Designing a nanobody against a DUF192 domain-containing protein from Paracoccaceae

Target sequence: MTILNRVGGAALVCAALFISGEIVRAQSTIGPSTATSQCAADQVLVTVPDGVHGFNVEVADTEQDRARGLMFRERMAADAGMLFVYPDSAPRAFWMRNTLIPLDIIFADAGGTVVSIAANAVPGDETPLPSKGAAQFVLEVNGGVAQRLGITAGHSVLRHRAIPSAQSSFPCVALE

Starting nanobody, numbered sequentially along the chain: EVQLVESGGGLVQAGGSLRLSCVASGIIFSKNALAWYRQPPGNERDWVATIYKETISYADSVKGRFTVSRDNAKNTLYLQMNSLEPEDTATYYCWDYKYQIWGQGTLVTVSS

Structure prediction before any mutation:
């Protein structure tokens, strides 16, 4: 329906709106539980023995974004990170080339379970830091955070929109 | 036709040595990060060592006993395994991080 609120002058333009508009076309006809996930695109949750911790993340899901990673960043907020998303589960190797801050590199399998952590990776060090097993998701946070929060291999599970619910022990849930 | 072919596995007594080879065809090894992984019977594949250019990283369980080397002219990655222990029993695989391919594996059995 192309009836824009264009008829009727300024006051009546609000008529019909319509609440309607572009928002309505995209939103009002689709139920929340079928169109949205509880997991925000920019948030990763991580389980630990006594609870759950959250990180505000940038997502690297192309070859170019993954190759750049956190290079050249001079600082990162205490609760910030980057989530690397791969199309498949396989051994990965990271390095600290052009990386100016220490990082914890947290490797997780296809279900988001942490398989290994390269803790306190040294800025500028080009020595490869491999995952000890196959990984599909990698979370980079400030160095020392994993130890401080109790994030450990074999037990901690990442939650993010990109991690398939069917394979996860900590899946995203429908919008509440 | 990218392939990796491991060889050199076999049965050896504890304390013995083996040298594994991984030959590549259809790709050039010289600029890639490469690794050895191993899969013990009934377990997941586990990291052994990674090489990139001149830098090599080893799993703690094999440091001082295993040595990685590369012959770029033969497009071959090697794993020299010394002082073998029964816990080293596994199928050994090579991995190319760039092309994301495995070889078929070569079985190493270390008897007591």
């Amino acid at each position: 329906m192309t009836i824009l609120n264009r008829v009727g002058g300024a006051a009546l333009v609000c008529a019909a709106l319509f609440i309607s508009g572009e928002i309505v076309r995209a939103q009002s006809t689709i139920g929340p539980s079928t169109a949205t996930s509880q997991c925000a695109a920019d948030q990763v949750l991580v389980t630990v023995p006594d609870g759950v911790h959250g990180f505000n993340v940038e997502v690297a899901d192309t070859e170019q974004d993954r190759a750049r990673g956190l290079m050249f960043r001079e600082r990162m907020a205490a609760d910030a990170g980057m989530l690397f998303v791969y199309p498949d589960s396989a051994p990965r190797a990271f390095w600290m080339r052009n990386t100016l801050i220490p990082l914890d590199i947290i490797f997780a399998d296809a279900g988001g379970t942490v398989v290994s952590i390269a803790a306190n990776a040294v800025p500028g060090d080009e020595t490869p830091l491999p995952s000890k097993g196959a990984a599909q998701f990698v979370l980079e946070v400030n160095g020392g955070v994993a130890q401080r929060l109790g994030i450990t291999a074999g037990h901690s599970v990442l939650r993010h929109r990109a991690i398939p619910s069917a394979q996860s022990s900590f899946p995203c849930v429908a919008l509440e | 036709e990218v392939q990796l072919v491991e060889s050199g596995g076999g049965l050896v007594q504890a304390g013995g040595s083996l040298r594994l080879s991984c030959v590549a065809s259809g790709i050039i090894f010289s600029k890639n990060a490469l690794a050895w992984y191993r899969q013990p019977p009934g377990n997941e594949r586990d990291w052994v060592a990674t090489i990139y250019k001149e830098t090599i990283s080893y799993a703690d369980s094999v440091k001082g006993r295993f040595t990685v080397s590369r012959d770029n002219a033969k497009n071959t990655l090697y794993l020299q395994m010394n002082s073998l222990e029964p816990e080293d029993t596994a199928t050994y695989y090579c991995w190319d991080y760039k092309y994301q391919i495995w070889g078929q594996g070569t079985l190493v059995t270390v008897s007591s």

All structures and changes in binding described here are predictions from a computational model, and none has been measured.

Step 1. W95→Y, in CDR3, gives a better predicted binder. The tryptophan lies against the target's A90 and P91, whereas the smaller tyrosine keeps only P91, a proline whose ring makes a good partner for either aromatic face. Nearby, the binder's Q100 picks up a hydrogen bond to target D88. That bond may more than repay the lost contact with A90, though this is an inference. Y95 is carried forward.

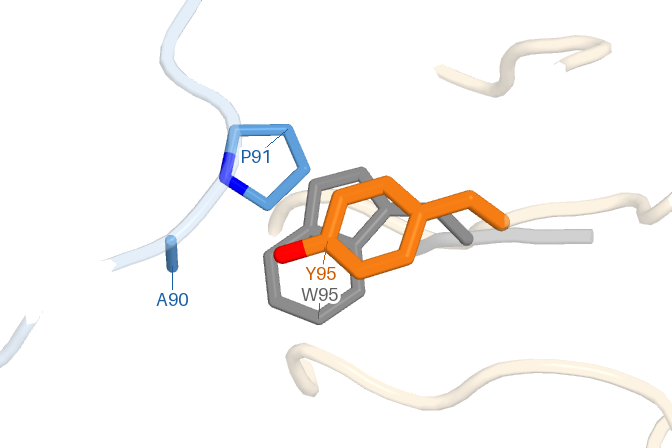
The W95→Y swap beside target A90 and P91, with the old side chain in gray, the new one in orange and the target's residues in blue. In every panel, a dashed line is a polar contact in that particular model; the discussion ignores those that don't recur across predictions.

Step 2. With T55→R/K98→E, the design again becomes a better predicted binder. In CDR2, T55 only grazes the target's E126, T127 and P128. Arginine is long enough to lie along E126 and T127 and form a salt bridge with D125, so its charge suits this acidic stretch of loop. In CDR3, K98 has no lasting contact, while the glutamate that replaces it rests against target R6. Either swap could be responsible for the gain, and both are kept.

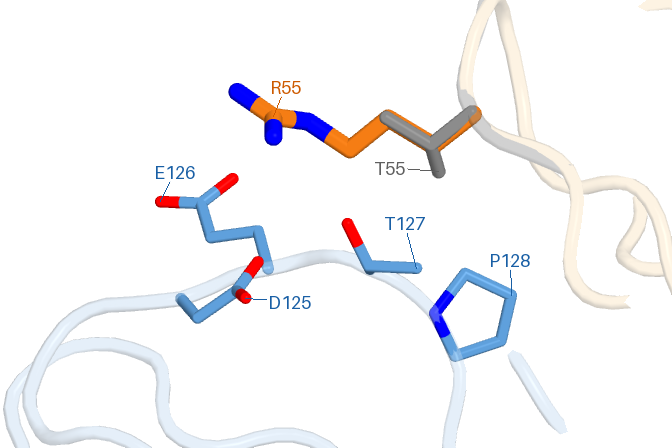
T55→R with target D125, E126, T127 and P128, the old binder laid onto the new pose.

Step 3. The CDR3 swap Y97→K makes a far poorer predicted binder. The binder's Y97 spreads its ring across target P91, R92 and A93, and with lysine there the model can no longer place the nanobody with confidence. Lysine lacks a flat face and would bring a positive charge close to R92, either of which could explain the loss. Y97 stays.

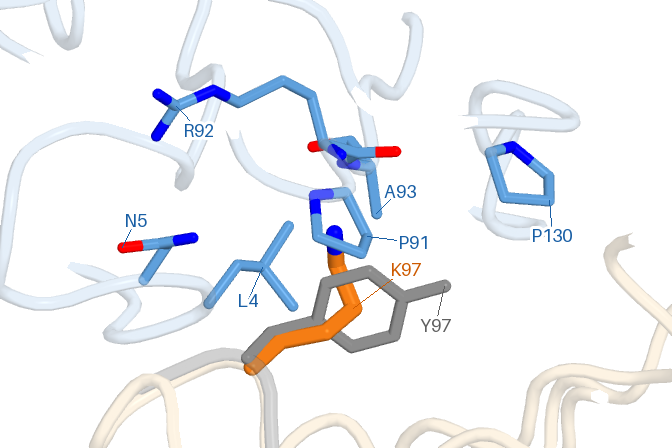
Y97→K near target P91, R92 and A93, the variant laid onto the earlier design's pose.

Step 4. I56→T/S57→N/Y95→W yields a better predicted binder than the best design so far. In CDR2, position 56 merely brushes target T127 with either side chain, and N57 makes the same hydrogen bond to the backbone of target P128 that serine did. In CDR3, the restored tryptophan regains target A90 alongside P91, while the binder's Q100 loses its bond to D88. Since tyrosine was preferred in step 1, the benefit may come from the CDR2 swaps, but their contacts offer no explanation. All three swaps go forward.

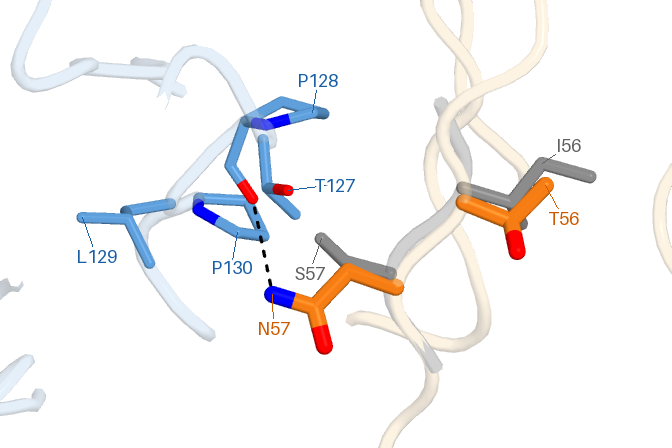
S57→N and I56→T beside the target segment from T127 to P130.

Step 5. N32→Q, in CDR1, leaves predicted binding about where it was. Neither amide has a stable contact with the target, so lengthening the side chain by a methylene has little to act on. The step 4 design remains the best so far.

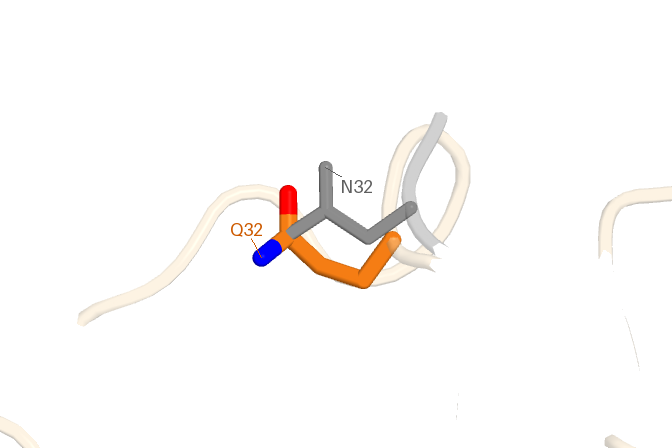
N32→Q, with no target residue close enough to be drawn.

Step 6. The CDR1 pair K31→G/A33→I is neither a better nor a poorer predicted binder. Position 31 has no regular partner on the target as lysine or as glycine. Isoleucine at 33 reaches target P128, which alanine does not, and the binder's Y52 gains a hydrogen bond to target R97. These additions bring no net benefit, and the pair is not kept.

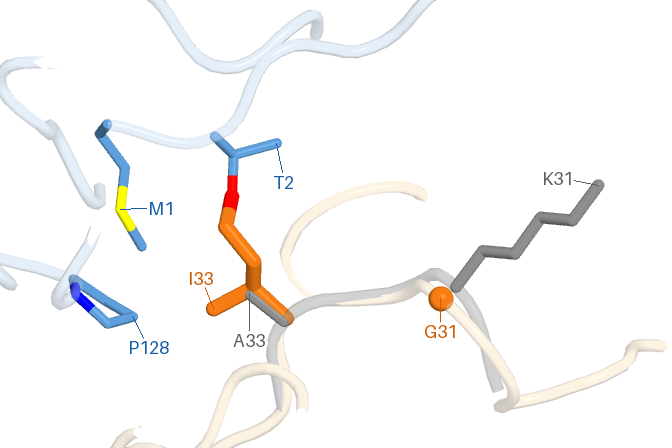
A33→I and K31→G with target M1, T2 and P128, the old binder laid onto the new pose.

Step 7. Y52→F/R55→E, both in CDR2, produces a far poorer predicted binder. The model finds no reliable arrangement for the complex, so only the old contacts can guide us. The binder's Y52 sits against the target's W95 and P128, and phenylalanine keeps that ring but drops its hydroxyl. Glutamate at 55 gives up the salt bridge and would put a negative charge beside target D125 and E126. Repulsion is a plausible cause, but the two swaps cannot be separated, and both are discarded.

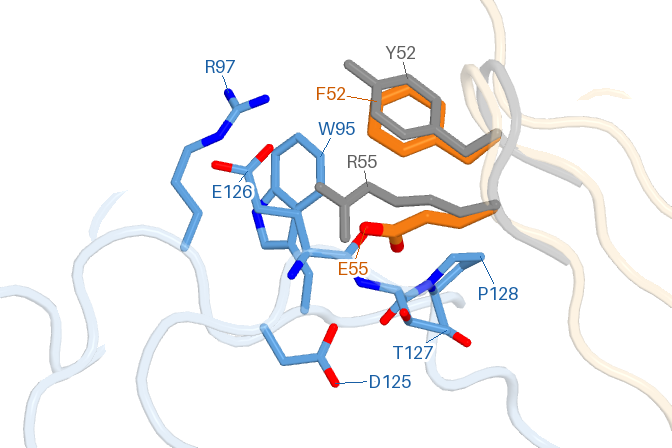
Y52→F and R55→E near target W95, R97 and D125 to P128, the variant laid onto the earlier design's pose.

Step 8. Another CDR2 combination, Y52→F/R55→G/N57→S, is also a far poorer predicted binder, with no dependable placement on the target. Glycine removes the side chain that reached target D125 and probably loosens the loop. Serine at 57 has already shown that it can bond to the backbone of target P128, so it is a less likely culprit. No negative charge is added this time, which suggests that losing the arginine, the tyrosine hydroxyl or both matters in itself. The best design so far is unchanged.

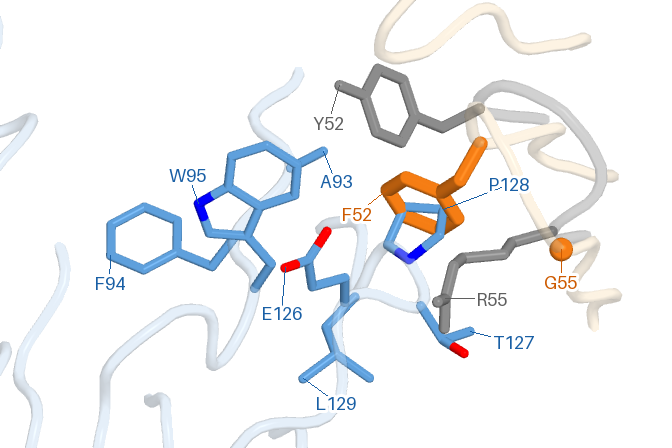
Y52→F and R55→G near target W95 and E126 to L129, the variant laid onto the earlier design's pose.

Step 9. T50→V/T56→P/N57→S, again in CDR2, comes out as a poorer predicted binder. Valine keeps the threonine's contact with target P128 and adds P130, a reasonable match of nonpolar surfaces. However, P56 loses the light touch on target T127, and S57 only skims P128, without the backbone hydrogen bond. Because serine made that bond in the starting design, the neighboring proline may be bending the backbone away from a suitable geometry. None of the three is adopted.

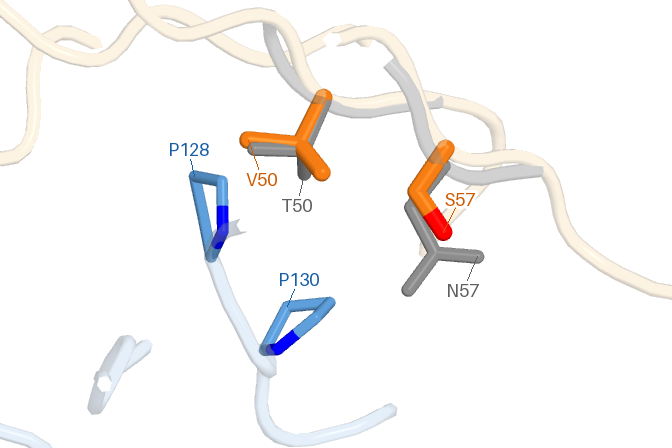
T50→V and N57→S with target P128 and P130, the old binder laid onto the new pose.

Step 10. A33→I on its own makes no appreciable difference to predicted binding. As in step 6, this CDR1 isoleucine meets target P128 and the binder's Y52 forms a hydrogen bond to target R97, so both changes can now be traced to this swap. There is evidently room for a larger hydrophobic side chain, but the contacts do not reveal why filling it earns nothing. A33 is retained.

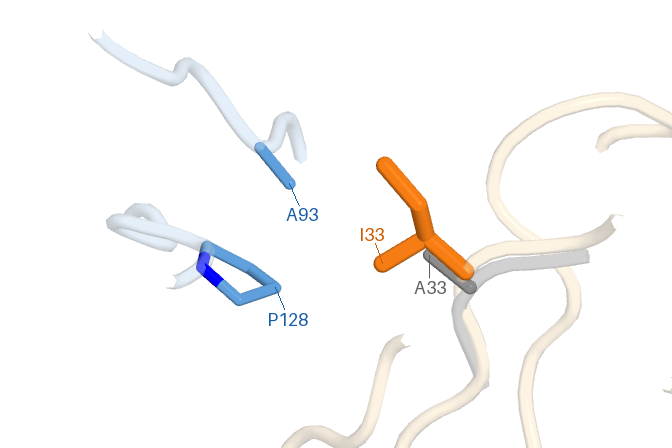
A33→I beside target A93 and P128.

Step 11. For I28→D/Q100→K, predicted binding is essentially level with the best design so far. Position 28, in CDR1, does not engage the target before or after. In CDR3, Q100 is by now only loosely in touch with target D88, A90 and R92. Lysine forms a salt bridge with D88 but also comes close to the positive R92, so attraction and repulsion may cancel. Neither swap is kept.

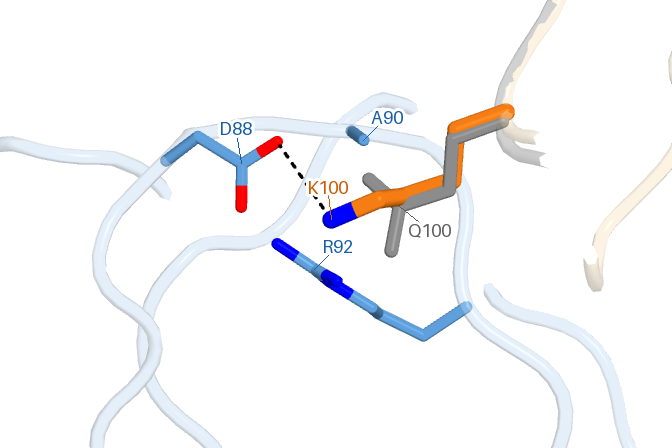
Q100→K among target D88, A90 and R92.

Step 12. A far poorer predicted binder results from Y52→W/N57→E in CDR2. Despite its larger ring system, W52 touches only target P128 and loses the contact that tyrosine had with target W95. E57 gives up the hydrogen bond to the P128 backbone and finds no other partner. The indole may fit this spot badly, and a charged glutamate cannot donate a hydrogen bond as asparagine or serine can. Either could contribute, and Y52 and N57 both remain.

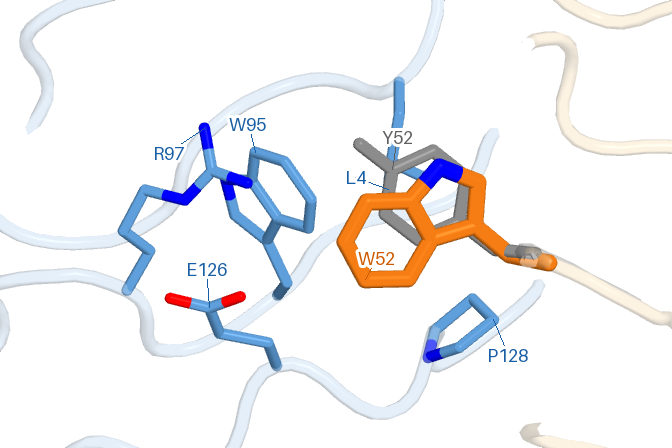
Y52→W near target W95, R97, E126 and P128.

Step 13. Y52→K/Y97→L, spanning CDR2 and CDR3, is a far poorer predicted binder. The model cannot settle on how this variant docks. Lysine removes the ring that lay against target W95 and P128 and would put a positive charge near target R97. Leucine stays hydrophobic but lacks the broad face that tyrosine offered to target P91, R92 and A93. With both aromatic contacts changed at once, their shares of the loss are unknown, and the variant is set aside.

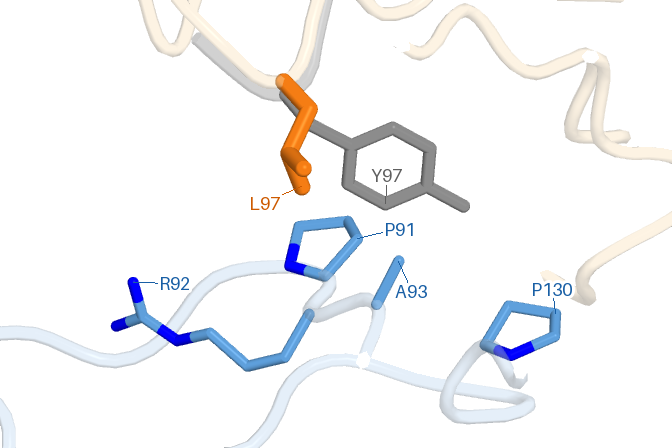
Y97→L near target P91, R92, A93 and P130, the variant laid onto the earlier design's pose.

Step 14. Y52→M/W95→M likewise gives a far poorer predicted binder, with no trustworthy model of the complex. Flexible methionines replace the CDR2 ring that meets target W95 and P128 and the CDR3 ring that meets target A90 and P91. Position 95 has accepted both tyrosine and tryptophan, so the result suggests that hydrophobicity cannot stand in for a rigid ring at one or both sites. The aromatic residues stay.

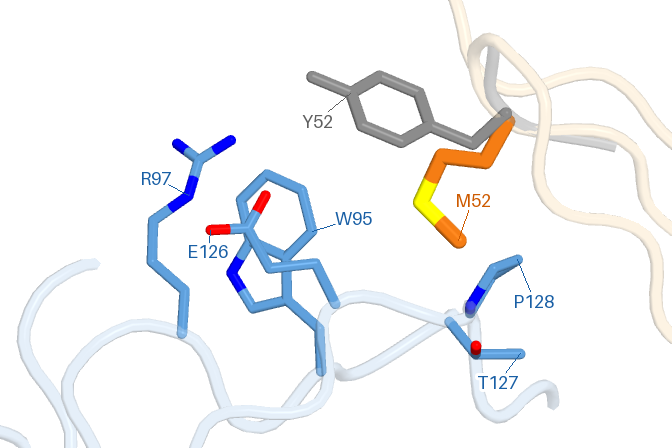
Y52→M near target W95, R97 and E126 to P128, the variant laid onto the earlier design's pose.

Step 15. After R55→T/N57→S/Y97→H, the nanobody is a far poorer predicted binder, and its position on the target becomes uncertain. The two CDR2 swaps give up the salt bridge to target D125, but they restore starting residues with which the nanobody docked before. Suspicion therefore falls on the CDR3 histidine, whose smaller, more polar ring may cover target P91, R92 and A93 less well than tyrosine. It is not tested alone, and the whole set is dropped.

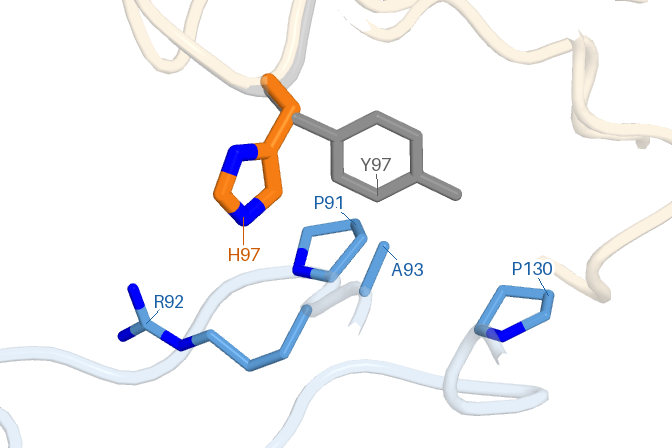
Y97→H near target P91, R92, A93 and P130, the variant laid onto the earlier design's pose.

Step 16. K31→G by itself, in CDR1, is a poorer predicted binder. Neither residue holds a contact with the target, so the interface does not account for this. Glycine might make the loop too mobile, and since the same swap costs nothing alongside A33→I in step 6, the isoleucine may compensate there. K31 is kept.

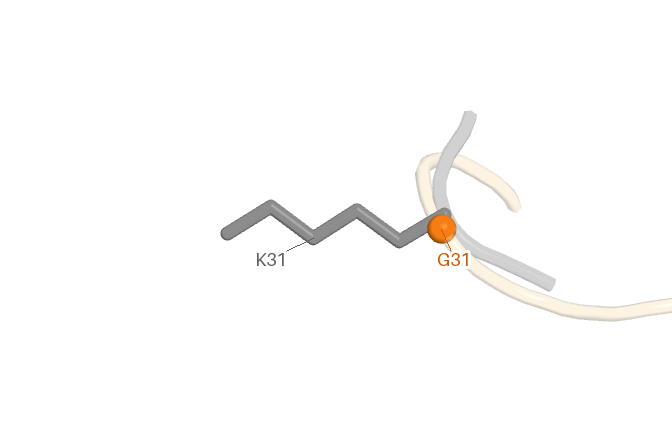
K31→G, with no target residue near enough to be drawn.

The best design overall is the one from step 4, a far better predicted binder than the start, with a confidently modelled interface. It carries T55→R/I56→T/S57→N/K98→E, and position 95 is back to tryptophan.

Final sequence: EVQLVESGGGLVQAGGSLRLSCVASGIIFSKNALAWYRQPPGNERDWVATIYKERTNYADSVKGRFTVSRDNAKNTLYLQMNSLEPEDTATYYCWDYEYQIWGQGTLVTVSS

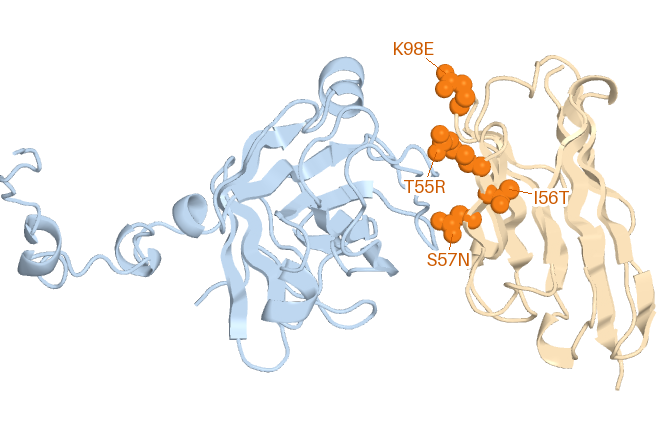
The whole final complex, with the target in pale blue, the binder in pale orange and the side chains that differ from the start as orange spheres.

On this target, the predictions favor aromatic side chains laid against proline-containing loops. The binder's Y97 covers target P91, R92 and A93, while tryptophan or tyrosine at 95 adds to the cover on P91. The binder's Y52 meets target W95 and P128, with T50 also against P128. The framework takes part as well, although it is never varied: Y37 and W102 contact target P91, W47 lies against P130 and K132, and Y37 and W47 form hydrogen bonds to the backbone of S131 and K132, respectively.

Around that core, the favored design has arginine at 55, facing the target's acidic D125 and E126, and a small neutral hydrogen-bond donor at 57 for the backbone of P128. T56 and E98 arrive with improvements but have no firm contact in the final interface, so their own value is uncertain.

The predictions argue most clearly against lysine at 97 and, more mildly, a lone glycine at 31. Every variant that replaces Y52 or Y97 is a far poorer predicted binder, though Y52 is only ever changed along with other residues. Acidic residues at 55 or 57 and proline at 56 also look best avoided, with the same caveat. Extra bulk at 33 and a positive charge at 100, between target D88 and R92, add contacts without improving predicted binding.